# Reshaping a nanobody against TCHQD

The target was TCHQD, a glutathione S-transferase from Arabidopsis thaliana. The site considered here was a largely helical surface, bordered by strand and loop residues, where acidic and basic side chains lay among a few hydrophobic ones.

Target sequence: MQLYHHPYSIDSQRVRLALEEKGIDYTSYHVNPITGKHMDPSFFRMNPNAKLPVFRNGSHIILDTIEIIEYLERIAEVSSGIEDATFNREVVEWMRKIREWESKLFTLAHIPDNRRLYVSKFLRMVVIARMAESPDLASAYHRKLREAYDTEDKLKDPGALRRSKDHLLRLLDEVETKLEGTTYLAGNEFSMADVMLIPVLARLSLLDLEEEYISSRKNLAEYWALVRRRPSYKKVIGRYFNGWRKYATLVKTWMFVRVRSLLRKY

Starting nanobody, 123 residues: QVQLQESGGGLVQPGGSLRLSCAASGFTFSSYAMSWVRQAPGEGREWVSSISGSGGSTYYADSVKGRFTIARDNVKNTLYLLMDSLKSDDTAVYYCARDYRYSGSYREYFDYWGQGTQVTVSS

Co-folded model of the target and the binder:
Amino acid sequence: MQLYHHPYSIDSQRVRLALEEKGIDYTSYHVNPITGKHMDPSFFRMNPNAKLPVFRNGSHIILDTIEIIEYLERIAEVSSGIEDATFNREVVEWMRKIREWESKLFTLAHIPDNRRLYVSKFLRMVVIARMAESPDLASAYHRKLREAYDTEDKLKDPGALRRSKDHLLRLLDEVETKLEGTTYLAGNEFSMADVMLIPVLARLSLLDLEEEYISSRKNLAEYWALVRRRPSYKKVIGRYFNGWRKYATLVKTWMFVRVRSLLRKY
Amino acid sequence: QVQLQESGGGLVQPGGSLRLSCAASGFTFSSYAMSWVRQAPGEGREWVSSISGSGGSTYYADSVKGRFTIARDNVKNTLYLLMDSLKSDDTAVYYCARDYRYSGSYREYFDYWGQGTQVTVSS
């Protein structure tokens, strides 16, 4: 089983948490989306939406996060000899509800405009170069270019940013209420609902927003402390939030982008 | 309120083709796997095909593999079934069903159903 991902991608973290919690072995391939590596023609043919993660088991390729998690649930049931039904209705409803929050817009709104626009310009130039190199993929690359402009337009819309924040607040209030009666999101046992939520909380921590969104909610704060003690969290997320790994990743990414831009080798 | 409305059924000769549609409303369509299920006269319901919420995975009963194609349009909130090489055995009422799961790989967890559309294959 192969996973193409980036350690700081929310959806990558969701799939990796699921893999680790189920004890499923996989081969990890890092693809840094800021460097435009996800736009390379060989990767793009496998994944024309250029989204992370990409899960592969033999000839079977799964691109959707929830679809990957449900596939992993089935594999775990077969391997353990446990009959289905552990993936219950409440877990599915939480997964959908958490999925509906648009983390990309929220994240980008917390990055300084000059850095964001510099990377955005670099990635658009990468897409244009790939269109010229691979005419058979030009339609799909053009779609990615249009999506990039649409995202930039949304970032200029204060109403869209407000709605994203308000959506997150409503989601966290619902979580706070649920955790009053249960240890984990869908009950007293860890489930795939928690796998969907934990990377959201980790993103808030990464953006230095814990006080505003997590610590202000007693039950959520206790939950956050609890889930960070899990071995899966430490391996998938905690390891990469270490200052040296975060710093090393930042430097490596900026050097790559700077060198490629200066050389006009996109 | 969840609503599923099938259309596109009718009378067709053996070897003919039909396209069924299912218009969905009252829920986030892209968040659910969708299925086609059929019921021949005097028989129980038979699962035909399923598609994941994204449309990335498709599943078919052995009786229809290679002849039927399931598709969805998450912009128009519409599920499709393209039926080719129709046989008299395909005569049934065809139902659109919502799976409470996302992938549809586990199938048969349907919480909402349409009214059905009649497909008749007769010489």
């Amino acid at each position: 089983m192969q996973l193409y991902h980036h350690p700081y991608s929310i959806d990558s973290q969701r799939v990796r948490l699921a893999l680790e919690e189920k004890g499923i072995d996989y081969t990890s391939y890092h693809v840094n989306p800021i460097t435009g590596k996800h736009m390379d023609p060989s990767f793009f043919r496998m994944n024309p939406n250029a989204k992370l993660p990409v899960f592969r088991n033999g000839s079977h390729i799964i691109l959707d996060t929830i679809e990957i998690i449900e596939y992993l649930e089935r594999i775990a049931e077969v391997s353990s000899g446990i009959e289905d039904a552990t993936f219950n209705r409440e877990v599915v409803e939480w997964m959908r509800k958490i999925r509906e929050w648009e983390s990309k817009l929220f994240t980008l709104a917390h990055i300084p405009d000059n850095r964001r626009l510099y990377v955005s310009k670099f990635l658009r130039m990468v897409v244009i170069a790939r269109m010229a190199e691979s005419p058979d993929l030009a339609s799909a690359y053009h779609r990615k270019l249009r999506e990039a402009y649409d995202t930039e337009d949304k970032l200029k819309d204060p109403g869209a940013l407000r709605r994203s924040k308000d959506h997150l607040l409503r989601l966290l209030d619902e979580v706070e209420t649920k955790l009053e009666g249960t240890t984990y999101l869908a009950g007293n046992e860890f489930s795939m609902a928690d796998v969907m939520l934990i990377p959201v909380l980790a993103r808030l921590s990464l953006l230095d927003l814990e006080e505003e969104y997590i610590s202000s909610r007693k039950n959520l704060a206790e939950y956050w402390a609890l889930v960070r003690r899990r071995p899966s969290y430490k391996k998938v997320i905690g390891r990469y939030f270490n200052g040296w790994r975060k710093y090393a990743t930042l430097v490596k990414t900026w050097m790559f982008v700077r060198v490629r831009s200066l050389l006009r080798k996109y | 309120q969840v609503q599923l409305q099938e259309s596109g059924g009718g009378l067709v000769q053996p070897g003919g083709s039909l396209r069924l549609s299912c218009a969905a409303s009252g829920f986030t369509f892209s968040s659910y796997a969708m299925s086609w299920v059929r019921q021949a006269p005097g028989e129980g319901r038979e699962w035909v095909s399923s598609i994941s919420g994204s449309g990335g995975s498709t599943y078919y009963a052995d009786s229809v593999k290679g002849r039927f194609t399931i598709a969805r349009d998450n912009v128009k909130n519409t599920l499709y079934l393209l039926m080719d090489s129709l046989k008299s055995d395909d005569t049934a009422v065809y139902y659109c069903a919502r799976d409470y799961r996302y992938s549809g790989s586990y199938r048969e967890y349907f919480d909402y159903w349409g009214q059905g559309t009649q497909v008749t294959v007769s010489s």

All structures and binding effects described here were inferred by computation, not observed in experiments. Numbering is sequential along each chain and follows no antibody scheme. Each variant was made from the incumbent, the best design up to that point.

## The binder's three CDR loops

Modeling suggested that S57Y+S105E+R107K loosened binding relative to the starting design. It put an aromatic ring in CDR2, while CDR3 gained an acid and traded one base for another. Neither design settled into a reliable pose, so contacts could not explain the loss.

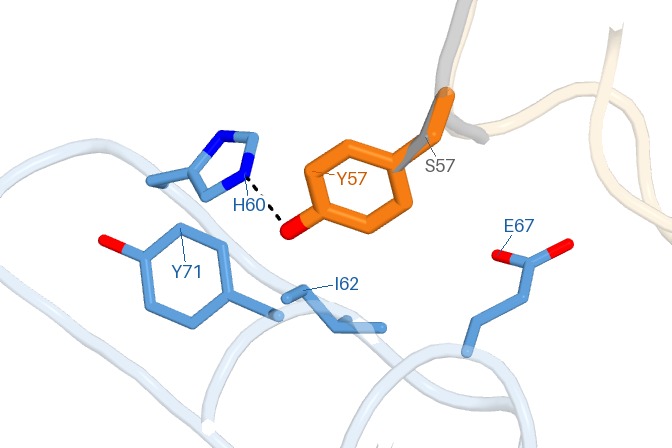
S57Y near target His60, Ile62, Glu67 and Tyr71, with the old binder overlaid on the new pose, the old side chain gray, the new one orange and target residues blue. These views use one predicted model apiece and draw its polar contacts as dashes; only those that persist from model to model count as bonds in the text.

The takeaway for R98Y+S103H was that predicted binding deteriorated. CDR3 lost a positive charge and gained two rings, and the binder's placement remained uncertain.

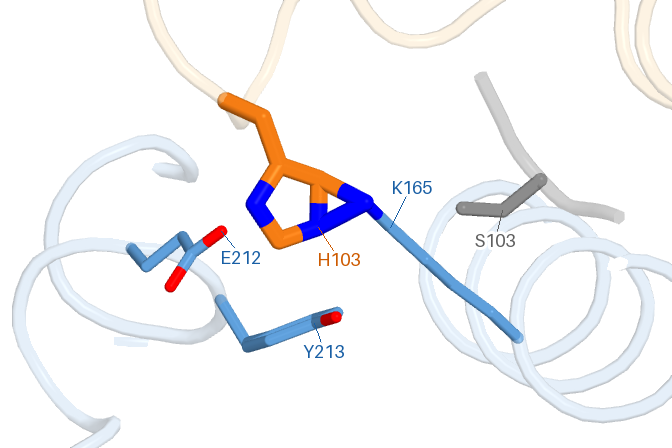
S103H near target Lys165, Glu212 and Tyr213, with the old binder overlaid on the new pose.

S31R+R107D made the nanobody a worse predicted binder. Adding a base to CDR1 and reversing a charge in CDR3 produced no dependable pose, and the starting design stayed.

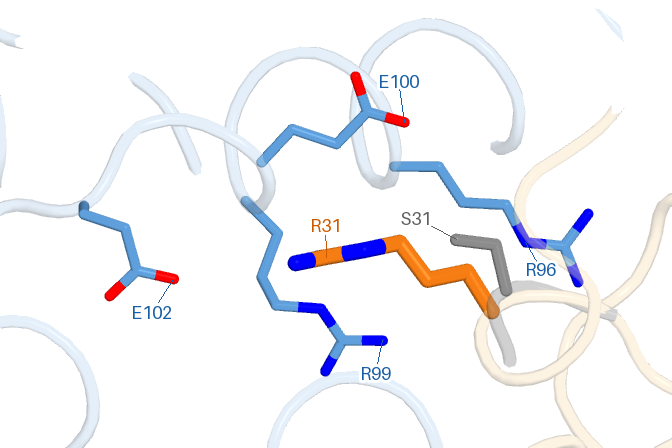
S31R near target Arg96, Arg99, Glu100 and Glu102.

## Binder position 100 and the surrounding loops

For Y100W+R107D, the prediction was enhanced binding, and it became the incumbent. A defined pose emerged, with binder Trp100 in CDR3 resting against target Asn88, Arg89 and Val92 and its backbone hydrogen-bonding to target Arg96. Binder Asp107 had no lasting partner. The broad indole plausibly suited the valine and the arginine's aliphatic stem, although neither substitution was tested alone.

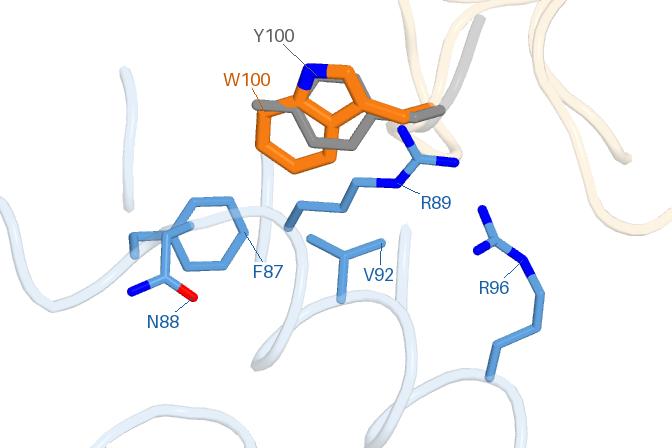
Y100W among target Phe87, Asn88, Arg89, Val92 and Arg96.

The sequence containing W100Y+Y109W was predicted to bind far more loosely. The indole left its contact patch, another appeared at a CDR3 position that had made no stable contact, and the pose became unreliable.

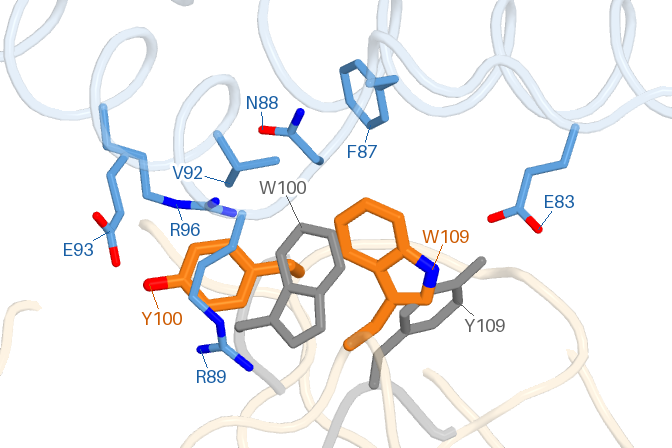
W100Y+Y109W near target Phe87, Asn88, Arg89, Val92 and Arg96.

With S54Y+W100Y, the binder was expected to grip far worse. In CDR2, a bulky ring replaced Ser54, which had hydrogen-bonded to target Glu67, and the pose was again lost. Both losses shared W100Y, suggesting that this incumbent relied on its tryptophan, though the accompanying substitutions could also have hurt.

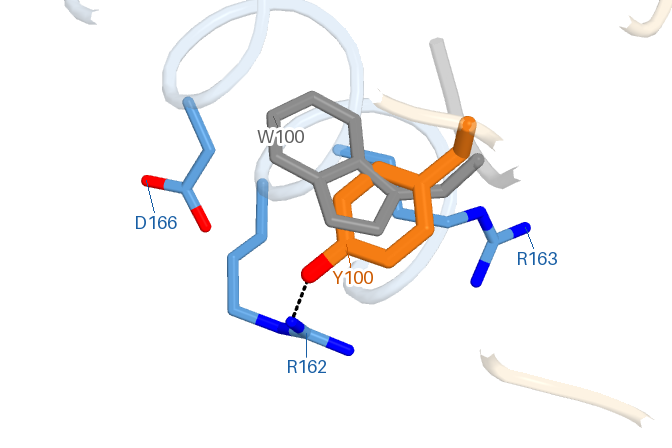
W100Y near target Arg162, Arg163 and Asp166, with the old binder overlaid on the new pose.

The modeled complex suggested that G53S+W100Y+S105Y+D107K+E108P tightened binding slightly, and all five were carried forward. In CDR2, Ser53 bonded to target Glu67 through both backbone and hydroxyl, where glycine had only grazed it. Binder Tyr105 reached target Tyr71 and Arg74, which serine had not. Binder Lys107 brushed target Asp84, and binder Pro108 stayed clear.

Binder Tyr100 kept the tryptophan's contacts except target Asn88, while binder Tyr102 and Tyr106 gained contacts with target Arg96 and Arg74, respectively. Binder Arg98 also no longer sat near the like-charged target Arg89. This wider interface may have made tyrosine tolerable at position 100.

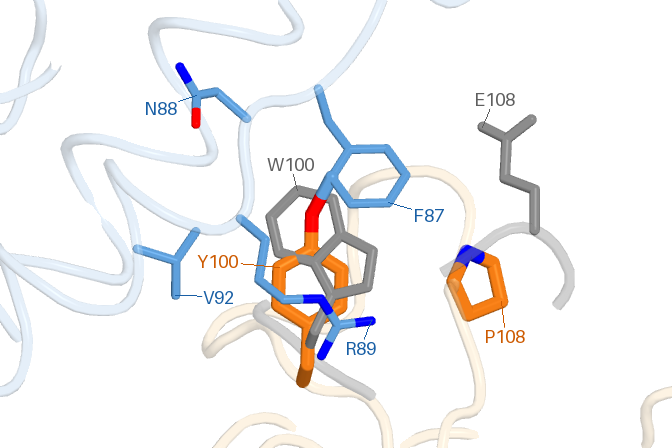
W100Y+E108P near target Phe87, Asn88, Arg89 and Val92.

The takeaway for Y112S was a sharp deterioration in predicted binding. Binder Tyr112, at the end of CDR3, had no persistent target contact, yet the pose became uncertain without it. Contacts did not explain this; the ring may have supported the loop in this particular sequence.

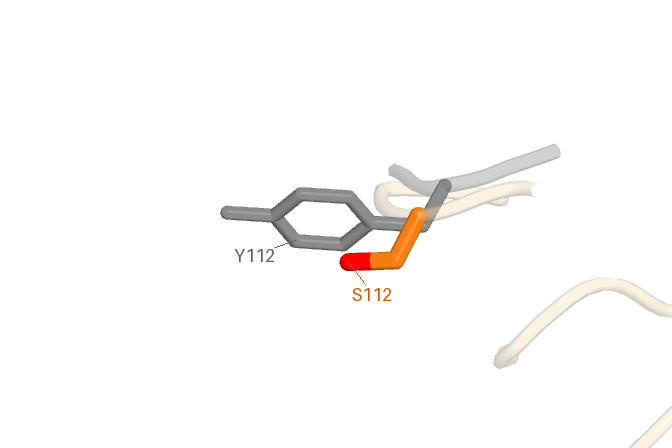
Y112S, with no target residue close enough to be drawn.

## The target's His60 strand and adjoining helix

S57N made the nanobody a slightly better predicted binder and the new incumbent. In CDR2, Ser57 had only skimmed target His60, whereas Asn57 lay against it and hydrogen-bonded to the backbone of target Ile61. The longer amide probably reached a strand that serine could not.

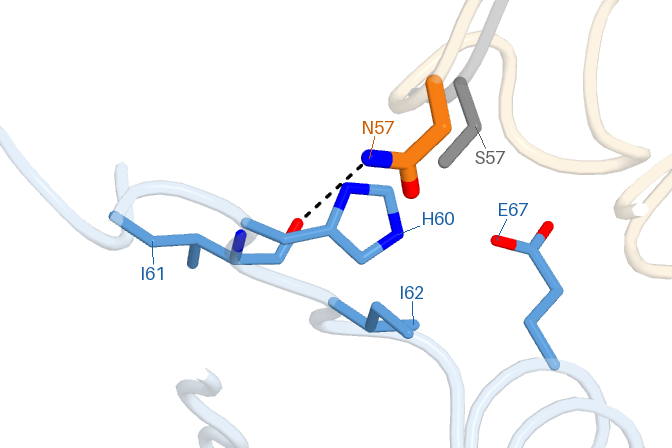
S57N beside target His60, Ile61 and Ile62.

For N57S+S103T, the prediction was essentially no effect, so the incumbent stayed. Binder Ser57 gave up the strand contacts, while Thr103 in CDR3 added a side-chain hydrogen bond to target Glu70 and packing against target Glu67. Binder Ser52 also lost its bond to that Glu67. Gains and losses may have canceled.

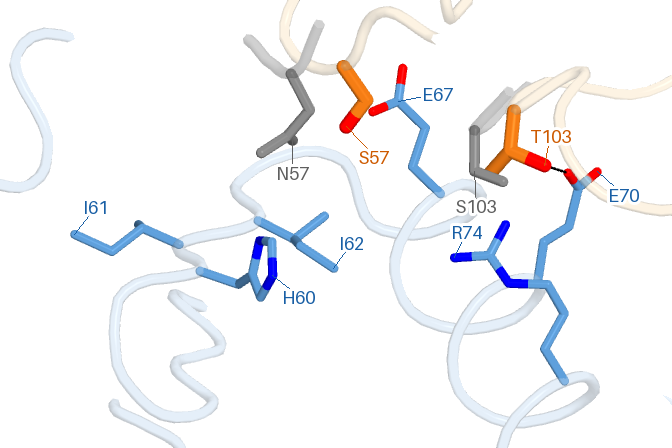
N57S+S103T near target His60, Ile61, Glu67 and Glu70.

The sequence containing Y106W bound about as tightly in the model and was not kept. Binder Trp106 in CDR3 still leaned on target Arg74 but lacked the tyrosine's hydrogen bond to it. The larger ring alone brought no evident benefit.

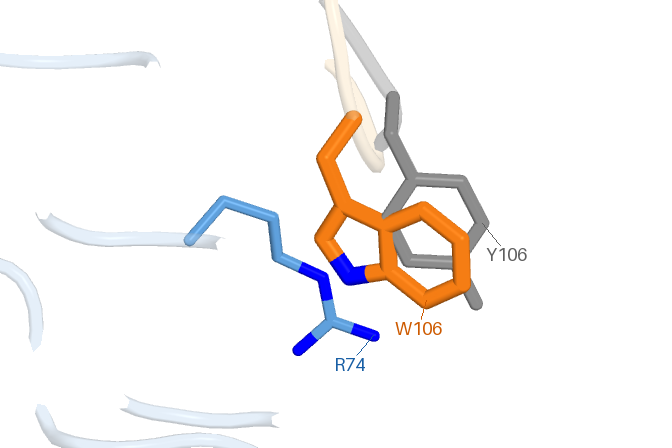
Y106W beside target Arg74.

## CDR3 across the target's helices

With Y100W+G104N+Y106W, the binder was expected to grip about the same, leaving the incumbent in place. Binder Trp100 added target Phe87 and Asn88 to its contacts. Binder Trp106 now spread over target Glu70, Glu73, Arg74 and Phe87 and hydrogen-bonded to Glu77, while binder Asn104 found no partner. A richer set of contacts did not guarantee a better prediction.

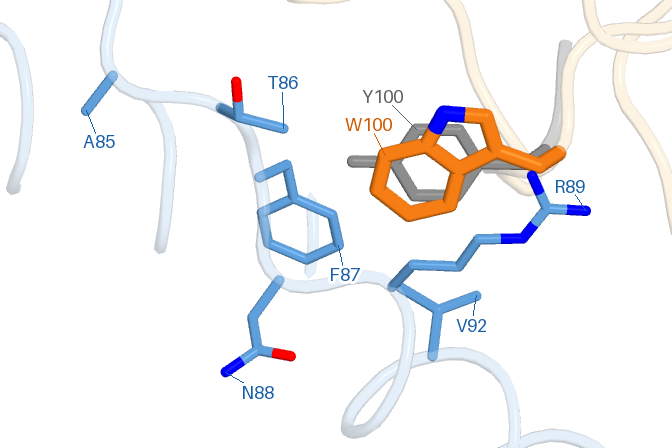
Y100W near target Phe87, Asn88, Arg89 and Val92.

The modeled complex suggested that Y100W+Y109D tightened binding greatly, and the pair was adopted. Binder Tyr109 had merely grazed target Ala85, but Asp109 formed a salt bridge with target Arg89. Binder Trp100 covered that same arginine along with Asn88 and Val92. Because Y100W had brought no gain in the preceding combination, the acid was a likely contributor, though the two may have worked together.

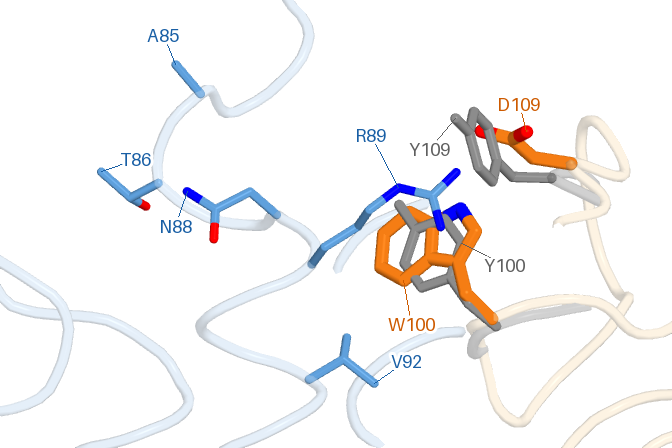
Y100W+Y109D near target Ala85, Asn88, Arg89 and Val92.

The takeaway for S52Y+N57V+R101H+Y102R+K107Y was a large deterioration in predicted binding. The pose shifted. Binder Tyr102 had nestled against target Ile66, Val92 and Arg96; its replacement paired with target Asp64 but approached the like-charged Arg99.

Binder Tyr52 and Val57 both met target Ile62, binder His101 bonded to target Glu100, and binder Tyr107 traded lysine's salt bridge with target Glu77 for the patch around Val92. CDR1 lost contacts with target Arg96. The new interactions apparently could not replace the old arrangement, but no single substitution could be blamed.

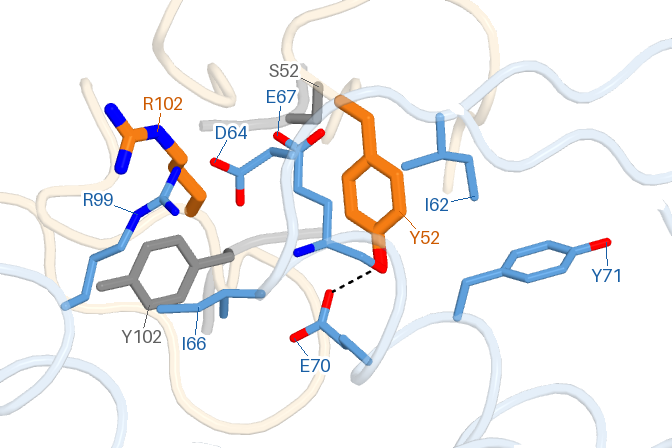
S52Y+Y102R near target Ile62, Asp64, Ile66, Glu67, Glu70 and Arg99.

S35N+N57S+G104S+Y106W+Y112S made the nanobody a better predicted binder, and it became the incumbent. Where binder Tyr106 had touched only target Arg74, Trp106 also covered target Glu70, Glu73 and Phe87 and bonded to Glu77. Binder Tyr32 and Ser103 gained hydrogen bonds to target Arg96 and Glu70, respectively. Binder Asn35, Ser104 and Ser112 made no lasting contacts, and Ser57 surrendered the strand bond.

Trp106 had made those same contacts earlier without a gain, so it could not take sole credit. Y112S, very damaging alone in an earlier incumbent, was tolerated here, a reminder that a substitution's effect can depend on the surrounding sequence.

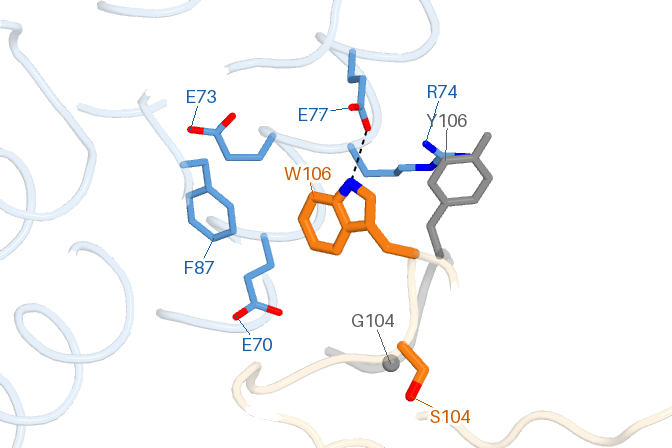
G104S+Y106W near target Glu70, Glu73, Arg74, Glu77 and Phe87.

## Polar positions in CDR2 and CDR3

For S57H+S104N+D109E, the prediction was little change, and the incumbent remained. Binder His57 lay against target His60 and Ile62 and bonded to the Ile61 backbone, but binder Glu109 lacked the bridge to target Arg89. Binder Asn104 stayed out of contact. The strand interactions may have offset the missing bridge.

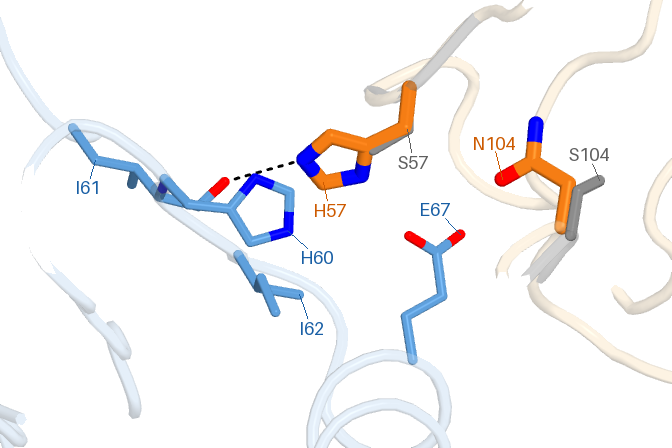
S57H+S104N near target His60, Ile61, Ile62 and Glu67.

The sequence containing S103R was predicted to bind far more loosely. Binder Ser103 had held target Glu70 through both backbone and hydroxyl. Arginine kept only the backbone bond and stretched toward target Glu67 and Tyr71, while binder Tyr105 lost its packing on target Glu70 and Tyr71 and its backbone bond to Arg74. Despite the nearby acids, the long cation seemed to crowd a position where serine, and earlier threonine, had fitted.

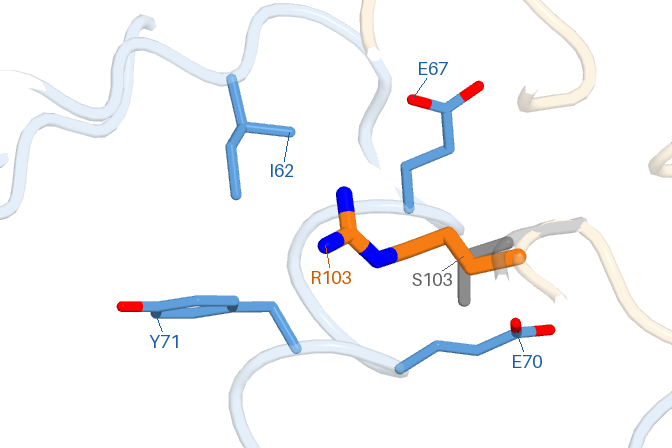
S103R among target Ile62, Glu67, Glu70 and Tyr71.

With S104N+D109E, the binder was expected to grip about the same, and neither substitution was kept. Binder Glu109 preserved the bridge to target Arg89 this time, and binder Asn104 again had no partner. Either acid appeared able to serve.

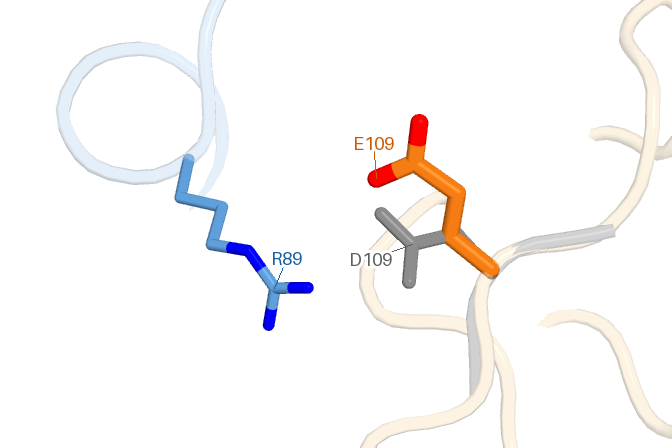
D109E beside target Arg89.

The modeled complex suggested that S50A+S57T+D109E left binding essentially unchanged. In CDR2, Ala50 stayed off the target and Thr57 only brushed target His60, like the serines before them. Binder Glu109 again paired with target Arg89, and the incumbent stood.

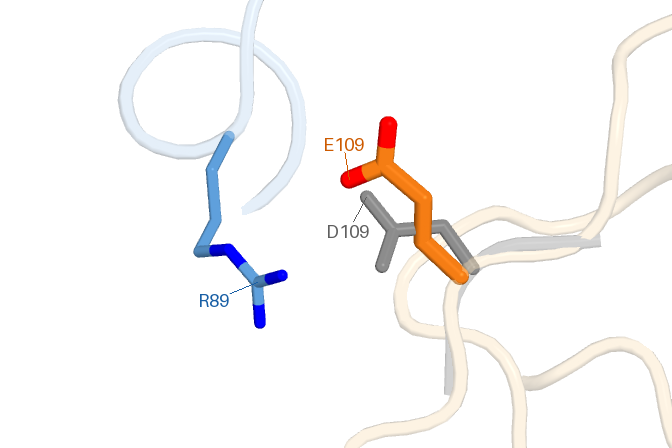
D109E with target Arg89.

## The whole interface

The best design came from S35N+N57S+G104S+Y106W+Y112S, with a confidently modeled interface and far better predicted binding than the start. Altogether it carried S35N+G53S+Y100W+G104S+S105Y+Y106W+R107K+E108P+Y109D+Y112S.

Final sequence: QVQLQESGGGLVQPGGSLRLSCAASGFTFSSYAMNWVRQAPGEGREWVSSISSSGGSTYYADSVKGRFTIARDNVKNTLYLLMDSLKSDDTAVYYCARDWRYSSYWKPDFDSWGQGTQVTVSS

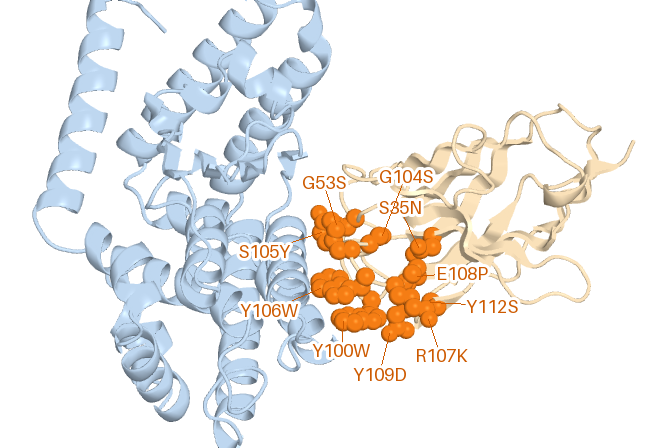
The final complex, with the target pale blue, the binder pale orange and side chains that differ from the start as orange spheres.

The predictions favored an aromatic CDR3: Trp100 over target Arg89 and Val92, binder Tyr102 against target Ile66, Val92 and Arg96, and binder Tyr105 and Trp106 around target Arg74. Tyrosine served at binder positions 100 and 106 in some sequences. They also favored an acid at binder position 109, facing target Arg89, and small hydrogen-bond donors against the glutamates: binder Ser52, Ser53 and Ser54 at target Glu67, and binder Ser103 at target Glu70. In CDR1, Ser31 and Tyr32 held target Arg96, while binder positions 57 and 104 accepted several polar residues.

The predictions disfavored arginine at binder position 103. Less certainly, since these came in combinations, they disfavored bulky rings at binder positions 52 and 54 and arginine at 102. Removing binder Tyr112 was tolerated only alongside other changes.